# Reading a nanobody's grip on the VapC ribonuclease

The surface covered here is a mixed one: a greasy helix flank, a flexible glycine-containing loop, a ridge of positive charge, and a recess lined with acids. It belongs to the ribonuclease VapC from Pseudomonadota, the toxin half of a toxin–antitoxin pair. The binder is a nanobody, a single antibody domain that reaches its target mainly through three loops. Every structure and every outcome below is computed: a structure prediction model judged how each edit changes the interface, and nothing was measured in a lab.

Target, VapC: MTTFLDTNVLVYAQGDGSKAEIARKAILDGGTISVQVLNECASVLRRKFHLEWDAVEAVVEDVCTALGAVRSLDVSTHTEALDLARTHGLNFYDALILASALQAGCEVVLTEDLQAGRRIAGLTIVNPFA

Starting binder: EVQLQASGGGFVQPGGSLRLSCAASGATDSIDLIGWFRQAPGKEREFVSAIEWEGGDTHYYADSVKGRFTISRDNSKNTVYLQMNSLRAEDTATYYCAWTPKGSRYDYEWYWGQGTQVTVSS

In silico complex, binder last:
């Protein structure tokens, strides 16, 4: 599998509606995430939905179980993210997501953000909610 | 800026229904999510439900209200509704309409309107 899932896929999967159904299917189809995606997801669950910490932990555990191993971040990932941000004019945390996807050998990033249909550093950006 | 006007609260017996309305005005194109929080006396404010202001049908419910409450919006009236069915005594609270702006990946601030009282009692 060569697909990386951005944070908004995980967040939509927690809700209801057509985007939530698409997001849950994307997770069931499998893919890769990084610790940064988990960090962002935890932040959104706390700040947007006011979930208690044990509920946040439960969601994170479910995601990790569904997707298996989550990629760590290191200085190499950070350095690549800086280069991507500079080269492509990206927000740093967007660049960090892309750096993680590249280091995981992914070909596709699923996200509602970023310019859908564009290639960035060899990654194809796909908005599954379009 | 964005102004929210909530209405529709009242007294109802257990098992009854109420419909809350929240009319938004002002800079409404800045709204990402709009929805409802509630606060019972002596308790912390809790999330109830929220819906995408524009674009789609994405919506969310707290577990305690799933299956009983339905959130919807009417774009022609700039209004969000919360249909509350099968009401219970524990649903008694002041209900606040709230919105959060389009923003960064990490930070969401909720801005509250005035509250409307919902009392469920026999």
């Amino acid at each position: 599998m060569t697909t990386f899932l951005d944070t908004n896929v995980l967040v939509y999967a927690q809700g209801d509606g057509s985007k939530a159904e698409i997001a849950r299917k994307a997770i069931l189809d499998g893919g890769t995430i990084s610790v940064q995606v988990l960090n962002e997801c935890a932040s959104v669950l706390r700040r947007k939905f006011h979930l208690e910490w044990d509920a946040v932990e439960a969601v994170v555990e479910d995601v990790c179980t569904a997707l298996g191993a989550v990629r760590s971040l290191d200085v190499s990932t950070h350095t690549e993210a800086l280069d991507l941000a500079r080269t492509h004019g990206l927000n740093f945390y967007d660049a960090l997501i892309l750096a993680s996807a590249l280091q995981a050998g992914c070909e596709v990033v699923l996200t509602e953000d970023l310019q859908a249909g564009r290639r960035i550093a060899g990654l194809t950006i796909v908005n599954p909610f379009a | 800026e964005v102004q929210l006007q909530a209405s529709g609260g009242g007294f109802v017996q257990p098992g009854g229904s109420l419909r809350l309305s929240c009319a938004a005005s002002g800079a409404t194109d800045s709204i990402d999510l709009i929805g409802w929080f509630r606060q019972a006396p002596g308790k912390e404010r809790e999330f109830v439900s929220a819906i995408e202001w524009e674009g789609g049908d994405t919506h969310y419910y707290a577990d305690s209200v799933k299956g009983r409450f339905t959130i919807s919006r009417d774009n022609s009236k700039n209004t969000v509704y919360l249909q509350m069915n099968s009401l219970r005594a524990e649903d008694t609270a002041t209900y606040y309409c709230a919105w959060t702006p389009k923003g960064s990946r990490y930070d969401y601030e909720w801005y509250w309107g005035q509250g409307t009282q919902v009392t469920v009692s026999s």

Residues are counted sequentially along each chain, not by an antibody numbering scheme.

In the starting model, the binder's first loop sets Asp32 against the target's Lys48 in a salt bridge, with Leu33 resting on the same lysine. The second loop covers the target's Tyr12 and the stretch from Asp16 to Lys19. The third loop sends Arg105 and Tyr106 toward the target's acids, including Glu40 and Asp94, while Tyr108 and Trp110 lie along Val44 and Lys48. Each step below makes two edits to the best design so far, which I call the reference.

## The Ser18 loop and the Lys48 ridge

Step 1 pairs Asp57Val in the second loop with Tyr108Ala in the third. When introduced into this binder, the pair is predicted to impair binding to the target severely, so the reference stays. In the reference, Asp57 hydrogen-bonds to Ser18 through both its side chain and its backbone, and Tyr108 lies against Val44 and Lys48. The new pose is too uncertain to read, but valine cannot make Asp57's side-chain hydrogen bonds, and alanine offers far less surface than tyrosine.

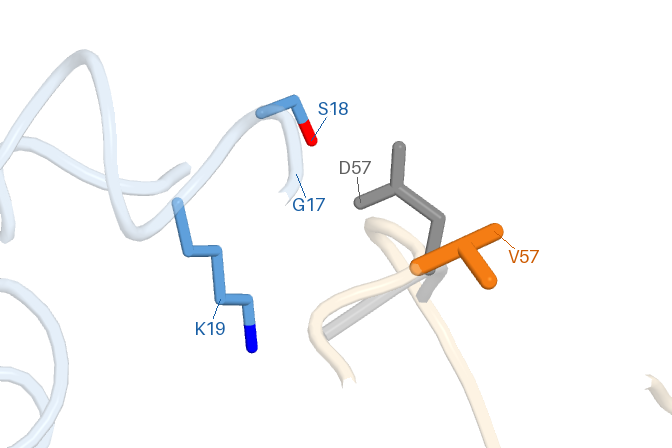
Close-up of Asp57Val near the target's Gly17, Ser18 and Lys19 (target blue, old side chain gray, new one orange). Here and below, any dashes link polar atoms that lie close in one sampled model; the text follows the consensus of the predictions, so the two can differ.

Step 2 brings Asp107Ser and Tyr108Arg, neighbors in the third loop. The interface with the target after these edits is plausibly less stable, by the model's estimate, and the reference is kept. Asp107 has no lasting contact to lose, while Tyr108 covers Val44 and Lys48. The model does not settle on a reliable placement for the new side chains. One likely problem is arginine's positive charge beside Lys48.

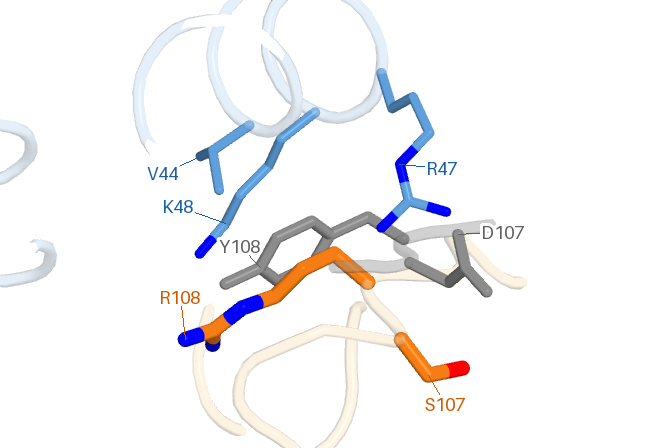
Close-up of Tyr108Arg and Asp107Ser, with the target's Val44, Arg47 and Lys48.

Step 3 makes Leu33Tyr in the first loop and Thr58Arg in the second. Here's my read on the pair: probably a large loss in affinity, as predicted, and the reference does not move. Leu33 sits on the target's Lys48, and Thr58 on its Tyr12. The altered contacts can't be trusted in this model. Both edits add bulk, and Thr58Arg also puts a positive charge in a region that contains Lys19.

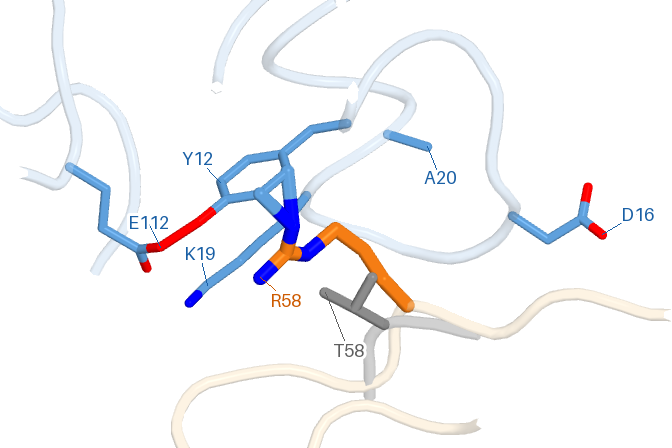
Close-up of Thr58Arg, with the target's Tyr12, Asp16, Lys19, Ala20 and Glu112.

Step 4 carries Tyr108Ile and Trp110Phe, both in the third loop. The predicted effect is unfavorable for binding, and the reference remains in place. Trp110 rests on Lys48 and hydrogen-bonds to that residue's backbone through its side chain; Tyr108 covers Val44 and Lys48. How the replacements sit is unclear. Still, phenylalanine has no side-chain group that can hydrogen-bond as tryptophan's does, and isoleucine is not aromatic, so either edit could contribute.

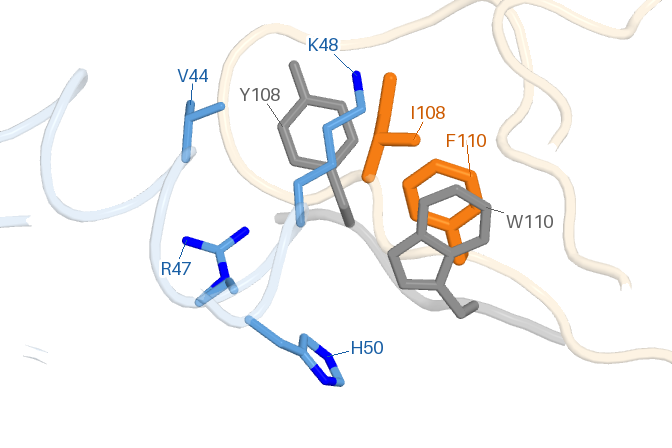
Close-up of Tyr108Ile and Trp110Phe, with the target's Val44, Arg47, Lys48 and His50.

Step 5 joins Leu33Arg in the first loop to Glu52Tyr in the second. With both in place, binding is predicted to deteriorate badly versus the running best, which is retained. Glu52 forms a salt bridge with the target's Lys19, although it also sits near the like-charged Glu112. The new arrangement is not modelled with confidence. Charge offers a reasonable explanation: tyrosine cannot form that salt bridge, and arginine adds a positive charge where Leu33 met Lys48.

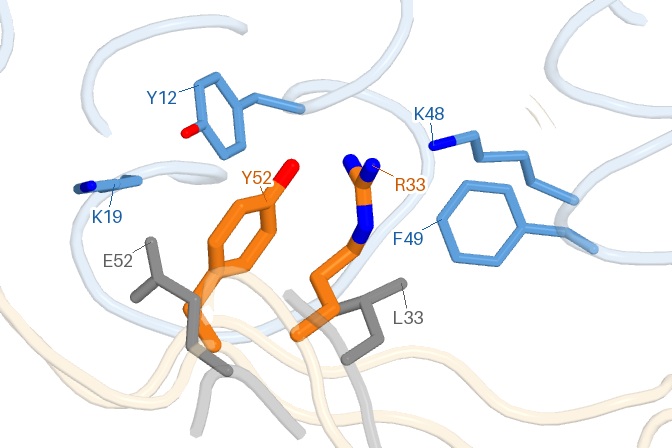
Close-up of Glu52Tyr and Leu33Arg, with the target's Tyr12, Lys19, Lys48 and Phe49.

## The acidic recess

Step 6 combines Asp57Gly in the second loop with Tyr106Asp in the third. Predicted binding of this binder to the target, given the two edits, drops sharply, and the reference holds. Tyr106 lies against the target's Glu40 and Tyr93 and hydrogen-bonds to Gln36 and Glu40. No dependable picture of the new contacts emerges. Glycine removes Asp57's side chain altogether, while an aspartate at 106 would probably be repelled by Glu40.

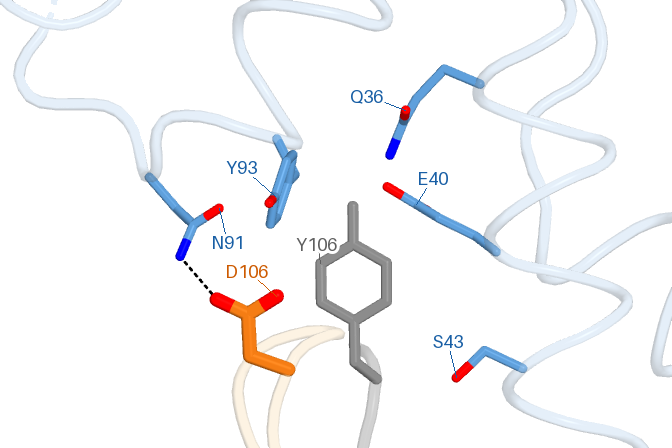
Close-up of Tyr106Asp, with the target's Gln36, Glu40, Ser43, Asn91 and Tyr93.

Step 7 changes two third-loop positions, with Arg105Ile and Glu109Thr. When introduced into this binder, they are predicted to improve binding to the target, and the edited design becomes the reference. Arg105 forms salt bridges with Asp6, Glu40, Asp94 and Asp113; Ile105 keeps only its packing against Glu40. Position 109 has no steady contact before or after. The listed contacts therefore don't explain the gain, and the two edits can't be separated.

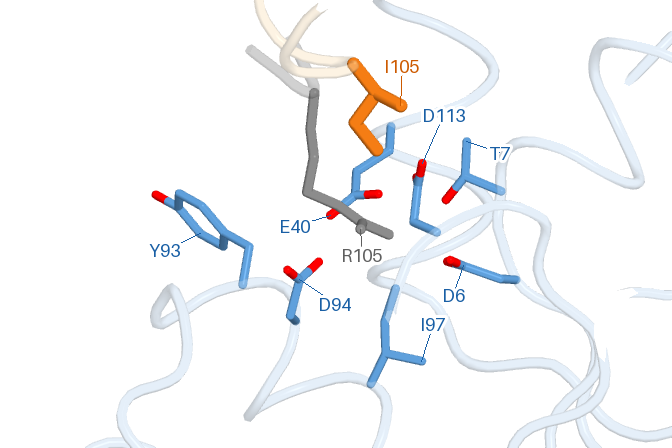
Close-up of Arg105Ile, with the target's Asp6, Thr7, Glu40, Tyr93, Asp94, Ile97 and Asp113.

Step 8 puts Ile105Lys together with Asp107Gly, again in the third loop. The interface with the target after this pair is plausibly less stable in the model's view, and the reference stays as it is. Lys105 gains a salt bridge with the target's Asp94 but gives up the packing on Glu40. Position 107 touches nothing steadily in either version. Perhaps one salt bridge does not repay the lost packing, though Asp107Gly may also play a part.

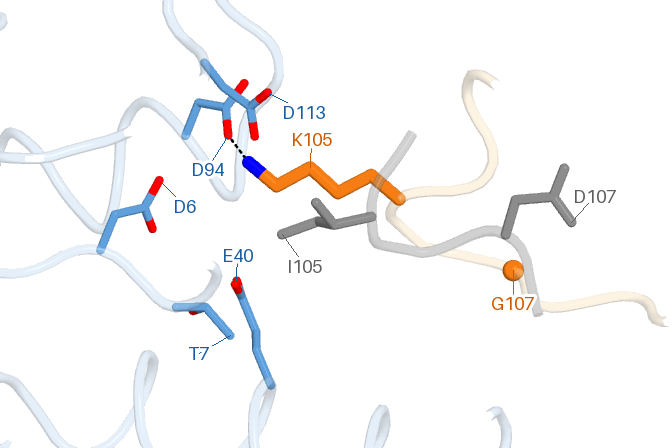
Close-up of Ile105Lys and Asp107Gly, with the target's Asp6, Thr7, Glu40, Asp94 and Asp113.

Step 9 returns to Ile105Lys, now beside Thr100Asp at the start of the third loop. Here's my read on the combination: probably no real difference in predicted affinity, so the reference is unchanged. Thr100 only grazes the target's Lys48, whereas Asp100 forms a salt bridge with it. Lys105 reaches Asp6 and Asp94, and Tyr106 gains a hydrogen bond to Asp94. These new polar contacts may simply offset the lost packing of Ile105 on Glu40.

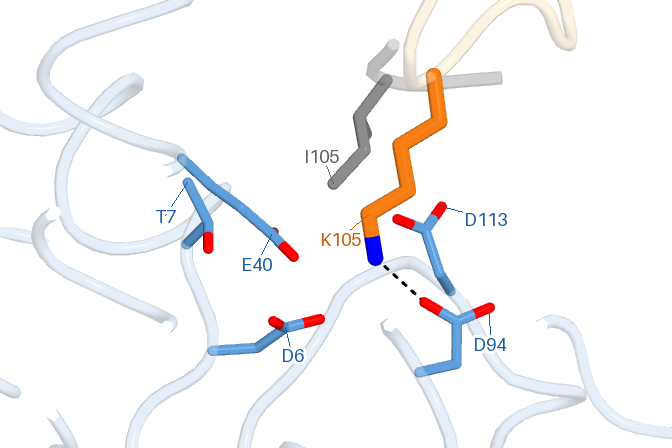
Close-up of Ile105Lys, with the target's Asp6, Thr7, Glu40, Asp94 and Asp113.

## The Tyr12 and Lys19 flank

Step 10 introduces Thr58Leu in the second loop and Asp107Gly in the third. The predicted effect is favorable for binding, and this design takes over as the reference. Thr58 touches only the target's Tyr12; Leu58 covers both Tyr12 and Lys19, and Glu52 now packs against Lys19 as well. Position 107 still makes no lasting contact. Leucine's larger greasy surface is a plausible source of the gain, but a contribution from Asp107Gly can't be excluded.

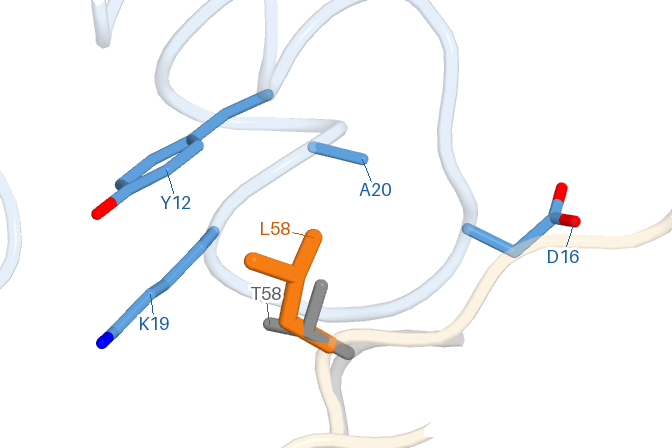
Close-up of Thr58Leu, with the target's Tyr12, Asp16, Lys19 and Ala20.

Step 11 makes Glu52Asp in the second loop and Ile105Arg in the third. With these edits, binding is predicted to deteriorate versus the running best, which stays put. Asp52 keeps the salt bridge with Lys19 but loses the packing against it, as a shorter side chain might. Arg105 packs on Glu40 and regains salt bridges with Asp6, Glu40 and Asp94. Even with a new hydrogen bond from Tyr60 to the backbone of the target's Val11, the total falls short.

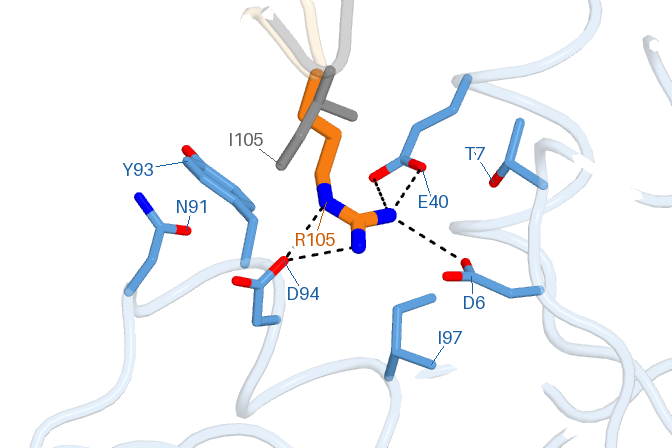
Close-up of Ile105Arg, with the target's Asp6, Thr7, Glu40, Asn91, Tyr93, Asp94 and Ile97.

Step 12 tests Leu58Met in the second loop alongside Tyr106Pro in the third. Predicted binding of this binder to the target, given both, drops, and the reference is not replaced. Met58 actually spreads over more of the target, from Tyr12 through Gly15 to Ala20. Pro106, however, only brushes Ser43 and Arg47, and Leu33 loses its contact with Phe49. The loss of Tyr106's aromatic ring and hydrogen bonds seems the likelier cause, though the pair doesn't prove it.

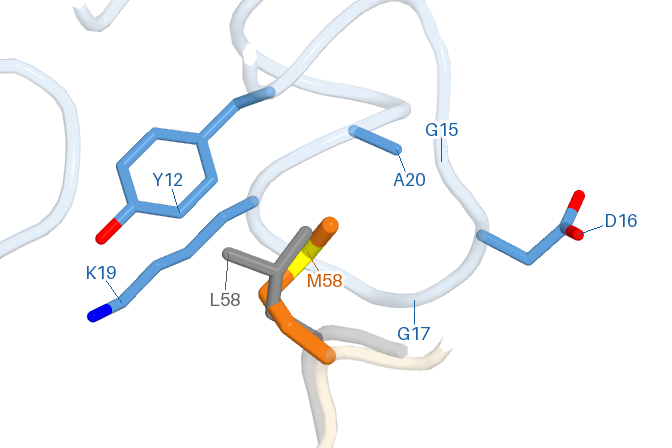
Close-up of Leu58Met, with the target's Tyr12, Gly15, Asp16, Gly17, Lys19 and Ala20.

Step 13 pairs Asp57Glu in the second loop with Tyr108Ser in the third. When introduced into this binder, the pair is predicted to have almost no effect on binding to the target, and the reference carries on. Glu57 bonds backbone to backbone with Ser18 and Lys19 and packs on Lys19. Ser108 makes only slight contact with Arg47 and Lys48, where Tyr108 had packed on Val44 and Arg47 and hydrogen-bonded to Ser43. The gains around Glu57 may offset that loss.

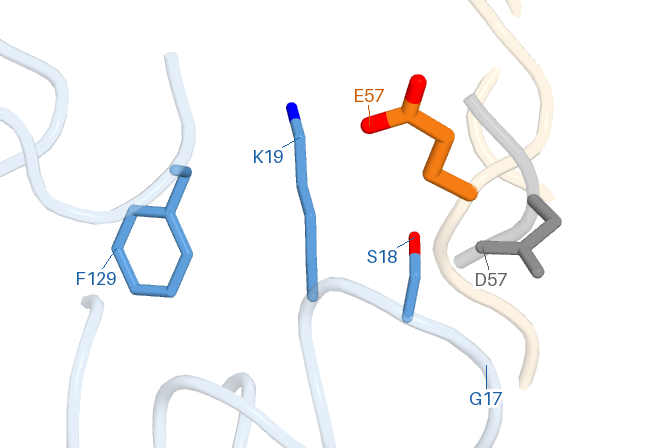
Close-up of Asp57Glu, with the target's Gly17, Ser18, Lys19 and Phe129.

## The third loop, from Thr100 to Gly107

Step 14 sets Thr100Lys and Tyr106Gln into the third loop. The interface with the target after these edits is plausibly far less stable, according to the prediction, and the reference is kept. Lys100 lies against the target's Lys48, like charge facing like, and the binder's Asp32 loses its salt bridge with that same lysine. Gln106 hardly reaches Tyr93 and loses the bonds to Gln36 and Glu40. Repulsion at Lys48 and the missing aromatic ring are both plausible causes.

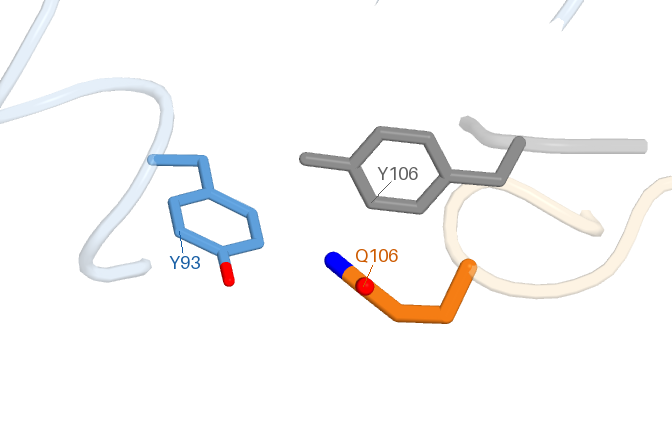
Close-up of Tyr106Gln beside the target's Tyr93, with the old binder laid onto the new pose.

Step 15 links Leu33Ala in the first loop with Leu58Thr in the second. Here's my read on them: probably a large loss in predicted affinity, with the reference left standing. Ala33 no longer touches the target's Phe49, and Thr58 keeps Tyr12 but lets go of Lys19. Several small contacts appear elsewhere, including one from Ala50 to Phe49. Both edits shrink greasy side chains, which probably costs more than those additions return.

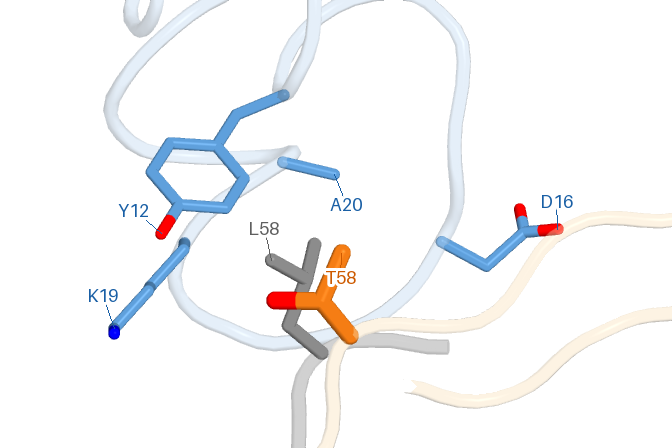
Close-up of Leu58Thr, with the target's Tyr12, Asp16, Lys19 and Ala20.

Step 16 has Leu58Thr again, this time with Ser104Arg in the third loop. The predicted effect is strongly unfavorable for binding, and the reference persists. Leu58 covers Tyr12 and Lys19, while Ser104 has no steady contact. The edited interface is too poorly defined to describe. The smaller, more polar threonine is a likely contributor, but arginine's bulk and charge may matter too.

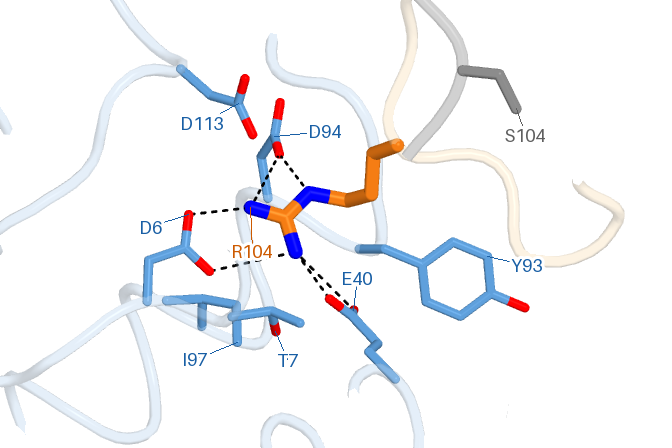
Close-up of Ser104Arg, with the target's Asp6, Thr7, Glu40, Tyr93, Asp94, Ile97 and Asp113.

Step 17 swaps two neighbors in the third loop, Tyr106Gly and Gly107Pro. With them, binding is predicted to deteriorate versus the running best, and the reference survives. Gly106 makes no steady contact, so the packing on Glu40 and Tyr93 disappears along with the hydrogen bonds. Pro107 merely skims Arg47. The absent tyrosine side chain is a natural explanation, although proline's stiffness could add to the damage.

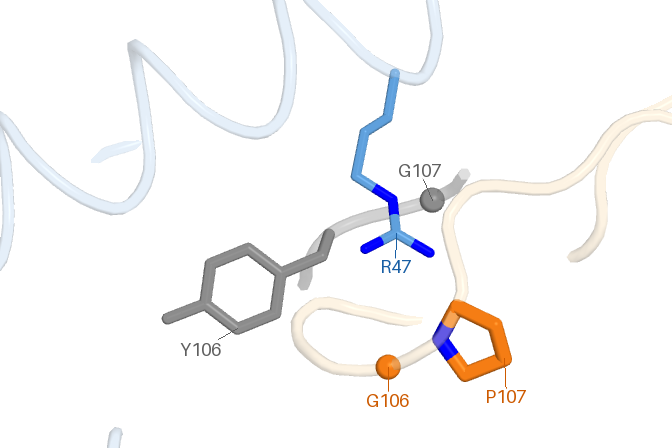
Close-up of Tyr106Gly and Gly107Pro near the target's Arg47, with the old binder laid onto the new pose.

Step 18 applies Thr100Asp and Ile105Lys, the pair from step 9, to a reference that now has Leu58 and Gly107. Predicted binding of this binder to the target, given the two edits, rises, and the design becomes the reference. Asp100 packs on Lys48 and forms a salt bridge with it, replacing the one from Asp32. Lys105 pairs with Glu40 and Asp94, and its backbone hydrogen-bonds to Arg47. Opposite charges now meet at both ends of the loop, which may explain the gain.

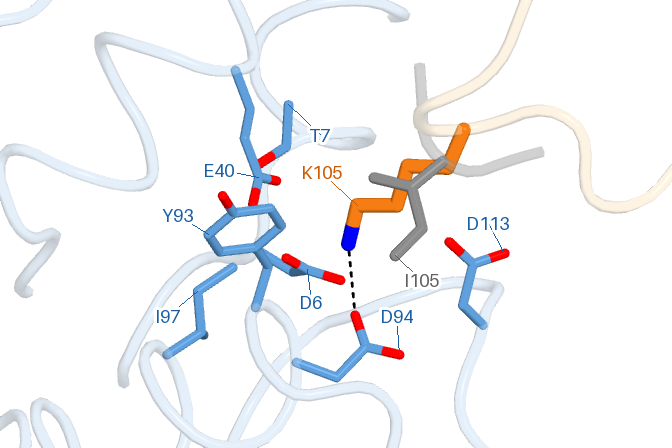
Close-up of Ile105Lys, with the target's Asp6, Thr7, Glu40, Tyr93, Asp94, Ile97 and Asp113.

## The whole interface

The design from step 18 is the best overall, and its predicted binding is far better than the starting binder's. It differs from the start by Thr58Leu, Thr100Asp, Arg105Lys, Asp107Gly and Glu109Thr.

Best design: EVQLQASGGGFVQPGGSLRLSCAASGATDSIDLIGWFRQAPGKEREFVSAIEWEGGDLHYYADSVKGRFTISRDNSKNTVYLQMNSLRAEDTATYYCAWDPKGSKYGYTWYWGQGTQVTVSS

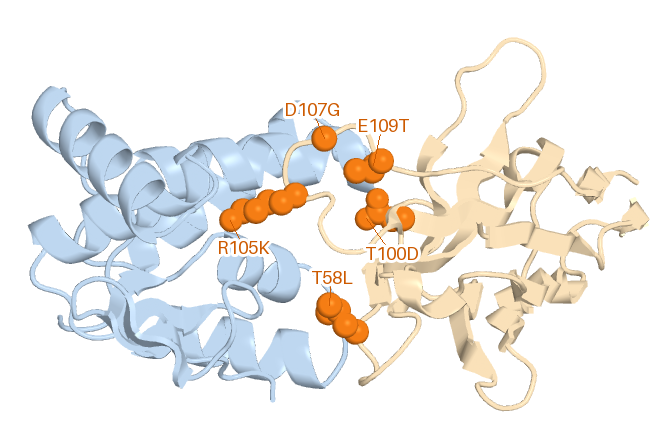
The whole complex, with the target in pale blue, the binder in pale orange and the side chains that differ from the start as orange spheres.

What does this target want from a binder? On the Tyr12 and Lys19 flank, the predictions favor a greasy side chain at position 58. Leucine arrives with a gain, and both returns to threonine come with large losses. Nearby, Glu52 is worth keeping for Lys19, and position 57 seems to want an acid: valine and glycine accompany large losses, while glutamate holds level. At position 33, leucine is the safe choice, since tyrosine, arginine and alanine all appear in much weaker designs.

Tyr106 looks like the anchor of the third loop. Aspartate, proline, glutamine and glycine all accompany losses there, though always with a second edit. Trp110 also merits keeping, on the thinner evidence of one paired test. Position 108 is less clear: alanine, arginine and isoleucine come with losses, yet serine beside Glu57 costs almost nothing.

Charge needs matching to its surroundings. Opposite Lys48, the predictions favor an acid at position 100 and disfavor a lysine. Facing the target's acids, position 105 depends on context: isoleucine serves well, and lysine pays off only alongside Asp100 in the background with Leu58 and Gly107. More salt bridges did not reliably mean better predicted binding. The things to avoid are positive charge against Lys48, shrinking the greasy contacts at 33 and 58, and giving up Tyr106.